The target was a YbaK/aminoacyl-tRNA synthetase-associated domain-containing protein from Lactobacillaceae: MLEFVSVASHPEYVAPKMLSFLKSHELTDKIQVAQIDPQYADGEKLSETYGVDINQELNCLAFAGKRDGQIRYAAVVVLYGKRVNSGAVLKHAMDATKPSFANLDDVIAMTCMEFGSITPVGLPDDWQVLIDSSVKELDEVIIGGGRVDAKFKTTPQILAQLPHAKFVDQLTK

The starting design was a 77-residue minibinder: DKAFEEIKKLLSENRGMKSSELFKKLKEKTGGNVKIYLKDDEIIIDLEYKGRKFRVIIDLQTQKMYLKSDKKEVSVR

In silico complex, binder last:
């Protein structure tokens, strides 16, 4: 069983930049964090090893597109095991052309997050957060903590209150 | 298979690393016989080490990493 605690009680479980984001948005008491062994961070291993309900686990994937000559970024949040459809729905939701996976090194540099734990919490304020509507139906969700050794637990409603966040139908294939 | 396990260990020790840093470490380990490219929502790193060919696959949809050779494939993450 994985032990989630408030970020406020264990601020050392998050990176300094993530902690600053959480403090500035008054989220340290609304988001719980757990330490994990990074080798079990994948959602299937997380469930098998720590007993996490795999149906509460989410993936967060970074996409880039263009509008008026400018690159736009979106974090696309989907249920674990689902694949993102980068077609018309995502194009319209981002209001951008030709959405594709964002360059991974650029994402890590802009977010200061670790590969495999990119998460919708703590992103640059000008990123969109596009949450597949299937996520809305969950009471609680498990997401990456920005580091490969941390997971967050929160609610879909709190995710929807993040800067530029909204629910979008049919983001998955 | 000692060569396979050496590459697997390097990947496991560098979870969370930028792809450019992982590529640099693989390039150093293999003496420079490494190529990286994007194909079908995957980052693919082809390398040769101790006379054998290996492929690291990073699936951008699932964010899983695999190490593959002519004989086996394992998930590293």
């Amino acid at each position: 069983m994985l032990e989630f605690v408030s970020v406020a009680s264990h601020p050392e479980y998050v990176a300094p930049k993530m902690l600053s984001f959480l403090k500035s948005h008054e989220l340290t008491d609304k988001i719980q964090v757990a330490q994990i062994d990074p080798q079990y961070a994948d959602g299937e291993k997380l469930s098998e090893t720590y007993g996490v309900d795999i149906n509460q686990e989410l993936n967060c994937l970074a996409f880039a597109g263009k509008r008026d000559g400018q690159i736009r970024y979106a974090a696309v949040v989907v249920l674990y095991g689902k694949r993102v459809n980068s077609g018309a729905v995502l194009k319209h939701a981002m209001d951008a052309t030709k959405p594709s996976f964002a360059n991974l090194d650029d994402v890590i540099a802009m977010t200061c997050m670790e590969f495999g734990s990119i998460t919708p919490v703590g992103l640059p304020d000008d990123w969109q957060v596009l949450i597949d509507s299937s996520v809305k139906e969950l009471d609680e969700v498990i997401i990456g903590g920005g580091r490969v050794d941390a997971k967050f637990k929160t609610t879909p409603q709190i995710l929807a209150q993040l800067p530029h966040a909204k629910f979008v139908d049919q983001l998955t294939k | 298979d000692k060569a396979f396990e050496e590459i697997k260990k390097l990947l496991s020790e560098n979870r969370g690393m930028k792809s450019s840093e992982l590529f640099k470490k693989l390039k150093e380990k293999t003496g420079g016989n490494v190529k990286i490219y994007l194909k079908d929502d995957e980052i693919i790193i082809d390398l040769e080490y101790k006379g054998r060919k290996f492929r690291v696959i990073i699936d951008l949809q699932t964010q899983k990493m695999y190490l593959k050779s002519d004989k086996k494939e394992v998930s590293v993450r």

The target site combined hydrophobic side chains (Phe101, Leu104, Phe115) with charged ones (Asp42, Lys45, Arg83, Asp105) and a loop bearing Pro38 and Gln39. Each trial mutated the reference, meaning the best binder so far. All structures and binding effects described here were computed, not measured.

## Trial 1

The binder with Ile58Leu + Gln63Ser + Ser75Thr was predicted to outbind the starting design and became the reference. Among these strand positions, Leu58 kept the packing against target Phe115, Ser63 gave up a hydrogen bond to the target's Cys60 backbone, and Thr75 grazed target Lys45. Binder Leu60 also gained contact with target Leu104, but no single change could be credited.

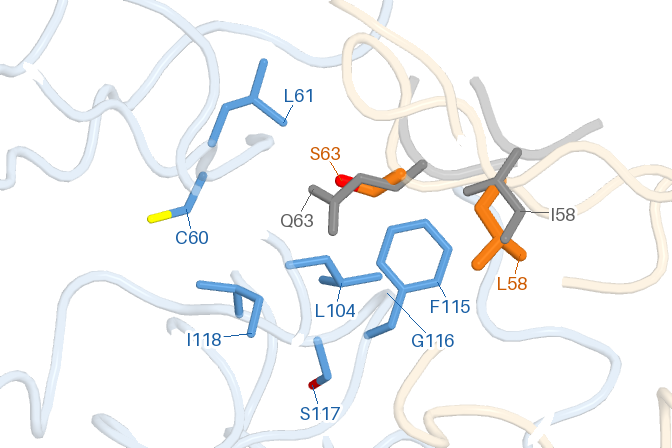
Gln63Ser and Ile58Leu, with old side chains gray, new ones orange and target residues, including Cys60, Leu61 and Phe115, blue. In every panel, a dashed line is a polar contact in that particular model; only those that persist from model to model count as bonds in the text.

## Trial 2

When Gly16Phe + Leu60Tyr + Ser63Leu + Lys64Trp was applied, predicted binding weakened sharply, and no reliable pose emerged. In the reference, loop residue Gly16 shared a backbone hydrogen bond with target Phe115, and Lys64 formed a salt bridge with target Asp42. Added bulk and the lost charge may both have hurt.

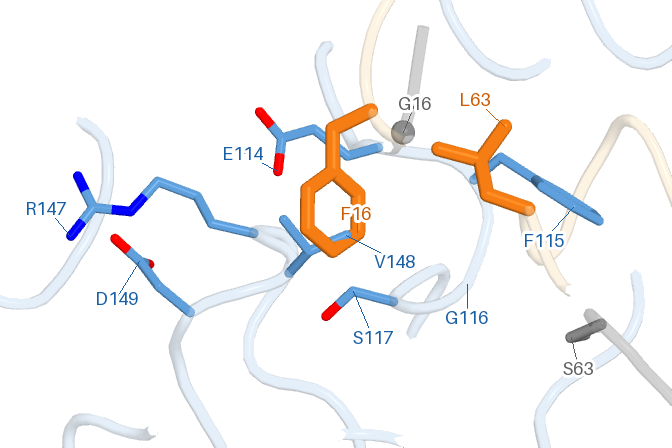
Gly16Phe and Ser63Leu laid onto the earlier design's pose, near target Glu114, Phe115 and Gly116.

## Trial 3

The interface for Lys18Asn + Ser19Arg + Ser20Asn + Lys64Arg was computed to be far worse than the reference's. The binder could not be placed with confidence. Both serines, in the second helix, had hydrogen-bonded to target Asp105 through backbone and side chain, an arrangement that longer residues probably could not reproduce.

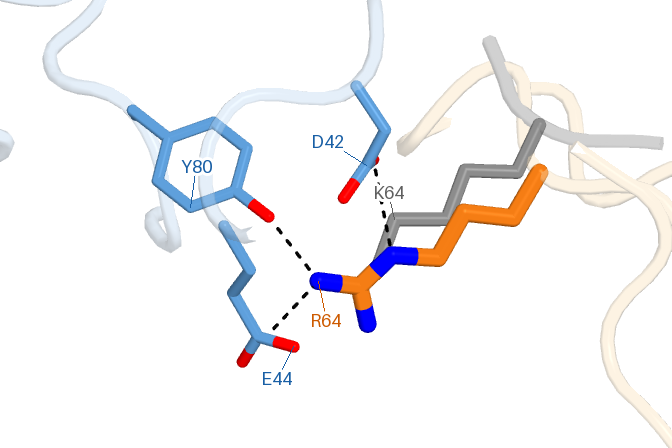
Lys64Arg beside target Asp42, Glu44 and Tyr80.

## Trial 4

For the binder carrying Asp41Tyr, predicted association was favored over the reference, and the mutation was carried forward. This loop position still lay against target Phe101 and now also hydrogen-bonded to target Arg83. Tyrosine plausibly suited both neighbors, offering a ring to the hydrophobic one and a hydroxyl to the charged one.

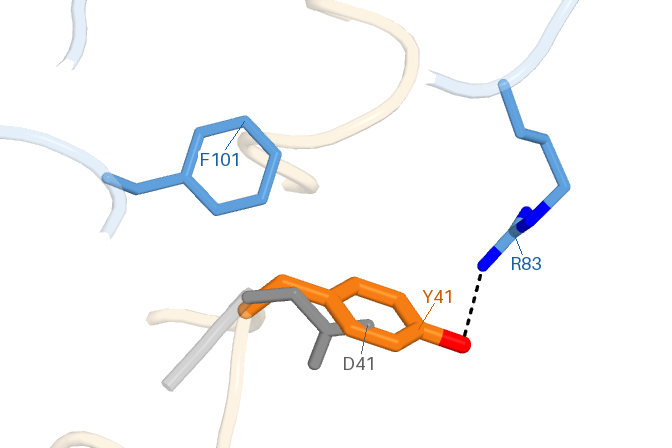
Asp41Tyr with target Arg83 and Phe101.

## Trial 5

The binder with Arg15Met + Lys18Leu + Ser20Thr + Ser63Ala was predicted to underperform the reference badly. Met15 lost contact with target Gln39, and Leu18 with target Ala109. Thr20 retained a hydroxyl yet lost both hydrogen bonds to target Asp105, perhaps because its extra methyl group was poorly accommodated. Packing of Ala63 against target Phe115 did not compensate.

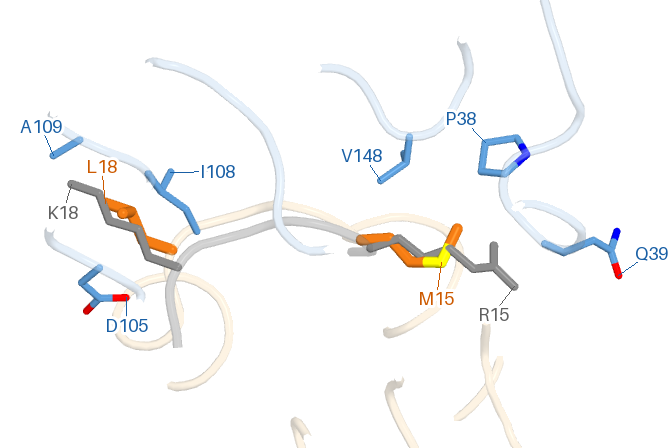
Lys18Leu and Arg15Met with target Pro38, Gln39, Asp105 and Ile108.

## Trial 6

With Arg15Tyr + Gly16Arg + Tyr41Gln + Arg77Leu, binding was expected to weaken greatly. Arg16 formed salt bridges with target Glu114 and Asp149, Tyr15 and Leu77 rested against target Pro38 and Val148, and Gln41 kept tyrosine's partners. However, hydrogen bonds to the target backbone at Phe115 and Gly116 disappeared, which may have outweighed the gains.

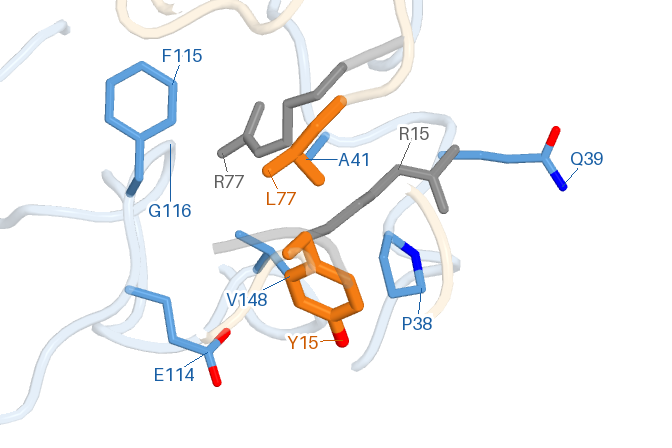
Arg77Leu and Arg15Tyr with target Pro38, Phe115 and Val148.

## Trial 7

The modelled interface for Arg15Phe + Leu60Phe + Ser63Asp was much poorer than that of the reference, with no dependable pose. Leu60 had fitted against target Phe101 and Leu104, where a rigid ring may have been too large. Asp63 may also have put an unpaired charge near target Leu61 and Phe115.

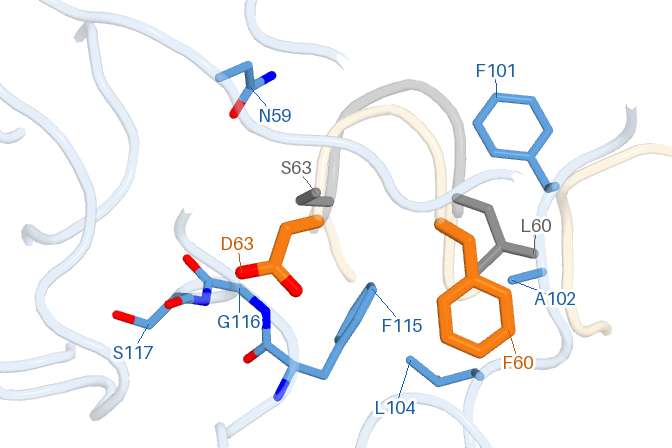
Leu60Phe and Ser63Asp laid onto the earlier design's pose, near target Phe101, Leu104 and Phe115.

## Trial 8

For Arg15Phe + Lys18Arg + Gln61Asn + Lys64Glu, predicted association was strongly disfavored, and the binding geometry was uncertain. Glu64 would have faced a like charge in target Asp42, lysine's former partner. The shorter Asn61 might also have failed to reach the target's Val84 backbone, to which glutamine had hydrogen-bonded.

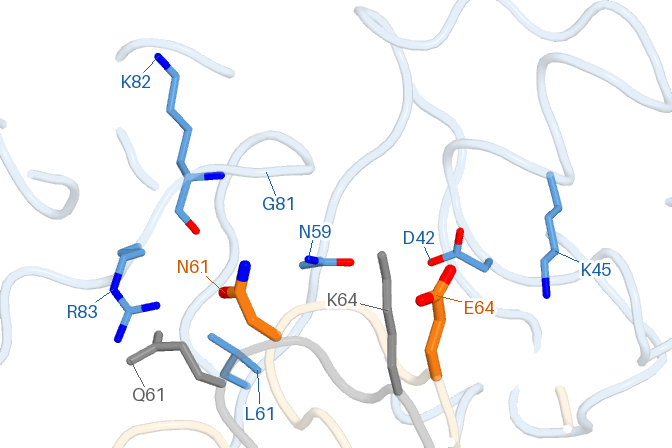
Gln61Asn and Lys64Glu with target Asp42, Lys45 and Arg83.

## Trial 9

The binder with Gly16Lys + Glu21Val + Gln61Met + Ser63Gly fell far below the reference in predicted binding and lacked a trustworthy pose. Methionine could not replace glutamine's hydrogen bond to target Val84, and lysine may have distorted the loop that met target Phe115. Binder Glu21 had made no lasting target contact.

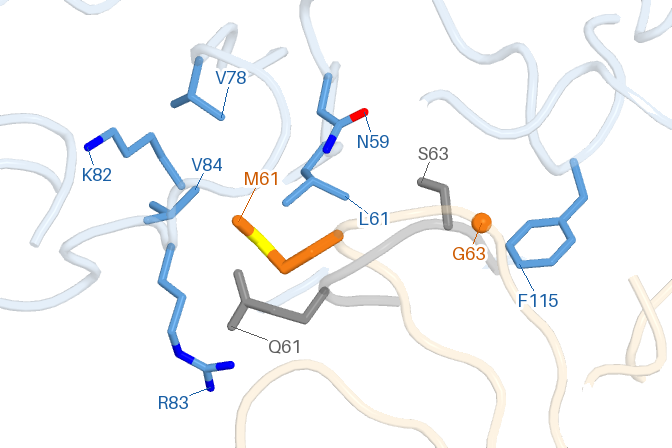
Gln61Met and Ser63Gly with target Arg83, Val84 and Phe115.

## Trial 10

When Lys18Val + Tyr41Trp + Leu58Val was applied, computed binding weakened markedly. Trp41 reached target Phe63 and Ser86 but lost the hydrogen bond to target Arg83. Val18 left the target helix to join Val58 against target Phe115. Binder Ser19 and Ile43 lost their contacts with target Asp105 and Leu104, respectively, suggesting that the binder had shifted.

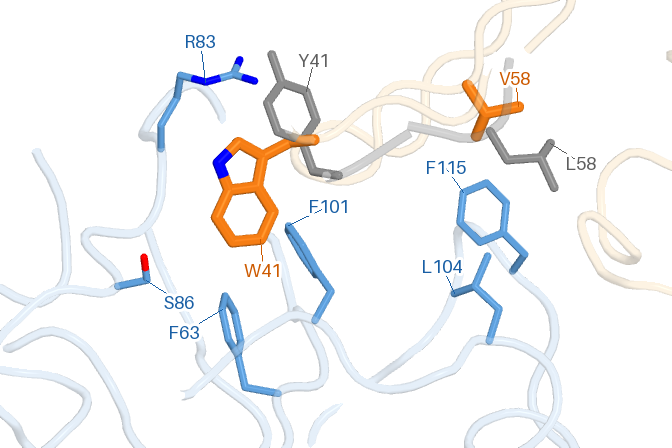
Tyr41Trp and Leu58Val with target Arg83, Phe101 and Phe115.

## Trial 11

The interface for Ser19Arg + Ser20His + Tyr41Gln was predicted to be far worse than the reference's. No convincing pose was found. Gln41 had kept its contacts in trial 6, whereas replacing both serines had also left the pose uncertain in trial 3, so losing their bonds to target Asp105 seemed the likelier cause.

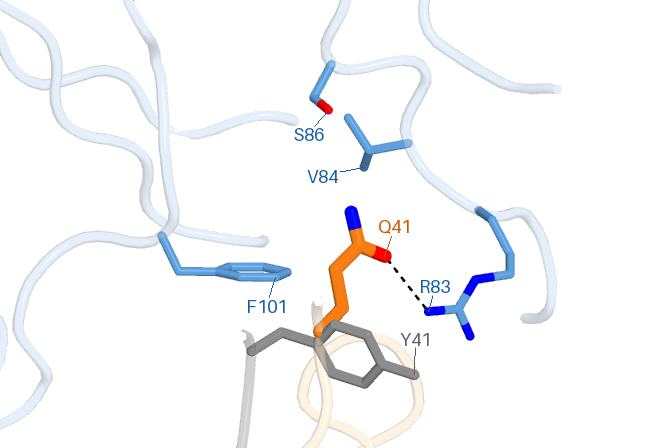
Tyr41Gln with target Arg83, Val84, Ser86 and Phe101.

## Trial 12

For the binder carrying Leu60Trp + Ser63Ile + Lys64Trp, modelled association was heavily disfavored, and its placement was unresolved. As in trial 2, all three positions grew and the charge that paired with target Asp42 was removed. Crowding near target Phe101 and Leu104 may have contributed.

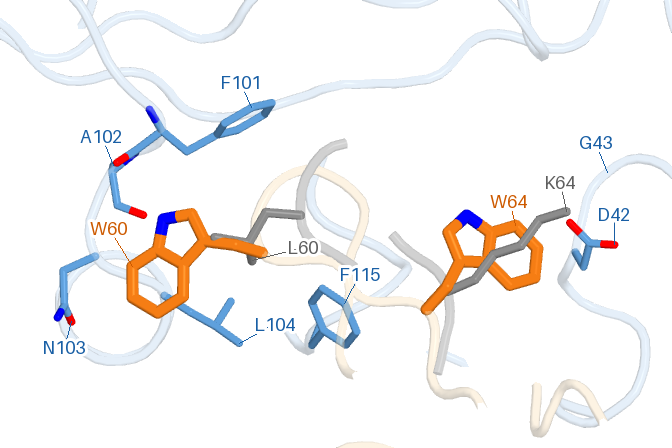
Lys64Trp and Leu60Trp laid onto the earlier design's pose, near target Asp42, Phe101 and Leu104.

## Trial 13

The binder with Arg15Leu + Tyr49Phe + Lys71Glu + Arg77Asn was predicted to outbind the reference and replaced it. Leu15 preserved the packing against target Pro38 and Gln39, which apparently needed no charge. Terminal Asn77 exchanged arginine's contacts with target Gly116 for a backbone hydrogen bond to target Lys45. Phe49 and Glu71 made no persistent target contact, and the contacts did not reveal which mutation helped.

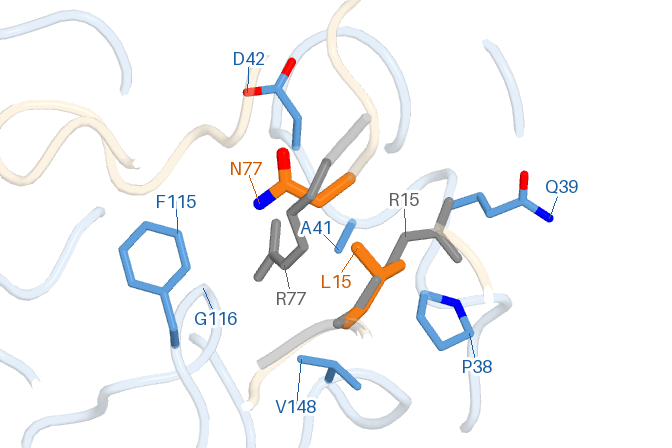
Arg77Asn and Arg15Leu with target Pro38, Gln39 and Gly116.

## Trial 14

When Asp59Tyr was applied, predicted binding dropped steeply, leaving no reliable pose. This strand residue had only brushed target Phe115, so its contacts did not explain the loss. Aspartate may instead have supported the adjoining binder loop, which presented Leu60 and Gln61.

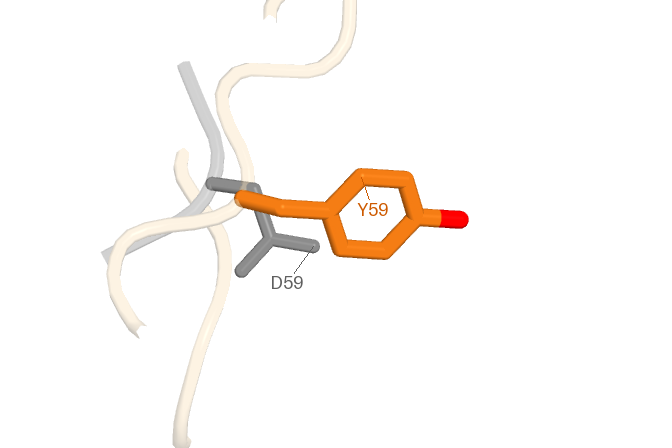
Asp59Tyr, with no target residue close enough to be drawn.

## Trial 15

The computed interface for Gly16Leu + Tyr41Phe + Leu58Glu + Val76Leu was far inferior to the reference's, and the pose was doubtful. Glu58 introduced a charge where leucine had met target Phe115, and Phe41 lacked a hydroxyl for target Arg83. Either could have hurt, as could replacing Gly16; binder Val76 had made only marginal contact.

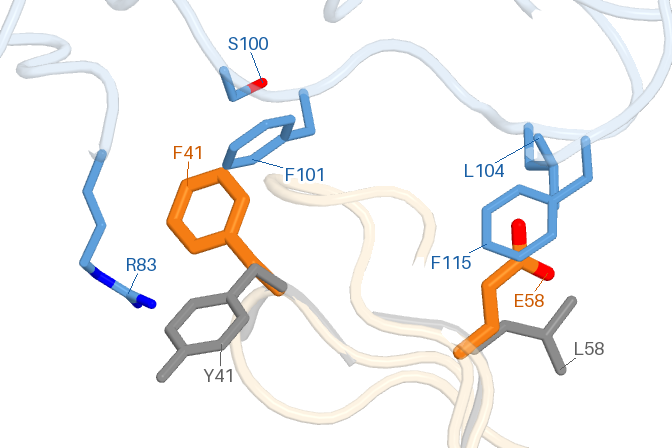
Tyr41Phe and Leu58Glu laid onto the earlier design's pose, near target Arg83, Phe101 and Phe115.

## What the predictions favored

The best design came from trial 13, retained the mutations of trials 1 and 4, and was predicted to bind far better than the starting design: DKAFEEIKKLLSENLGMKSSELFKKLKEKTGGNVKIYLKDYEIIIDLEFKGRKFRVILDLQTSKMYLKSDEKEVTVN

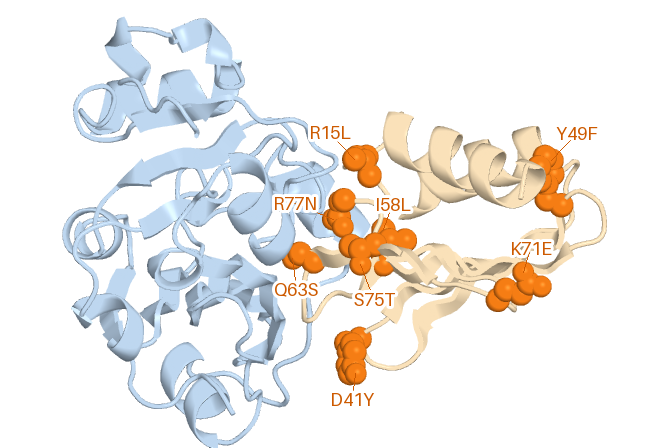
The final complex, with the target pale blue, the binder pale orange and side chains differing from the start as orange spheres.

The predictions favored moderately sized aliphatic side chains on the target's hydrophobic patch, with binder Ile43, Leu58 and Leu60 covering target Phe101, Leu104 and Phe115. Beside them, binder Tyr41, the only improvement tested alone, combined aromatic packing with a hydrogen bond to target Arg83. Binder Leu15 sufficed against target Pro38 and Gln39, and Lys18 lay along the target helix.

The favored polar contacts joined binder Ser19 and Ser20 to target Asp105, Gly16 to the target's Phe115 backbone, Gln61 to the target's Val84 backbone, Lys64 to target Asp42, and Thr75 and Asn77 to target Lys45.

Disfavored designs replaced binder Gly16, Gln61 or the helix serines, enlarged positions 60 and 63, or placed an acid at 58 or 64. Because these mutations came in combinations, each warning remained an inference; only Asp59Tyr was disfavored in isolation. Overall, the predictions favored keeping the small, hydrogen-bonding residues over adding bulk to reach new contacts.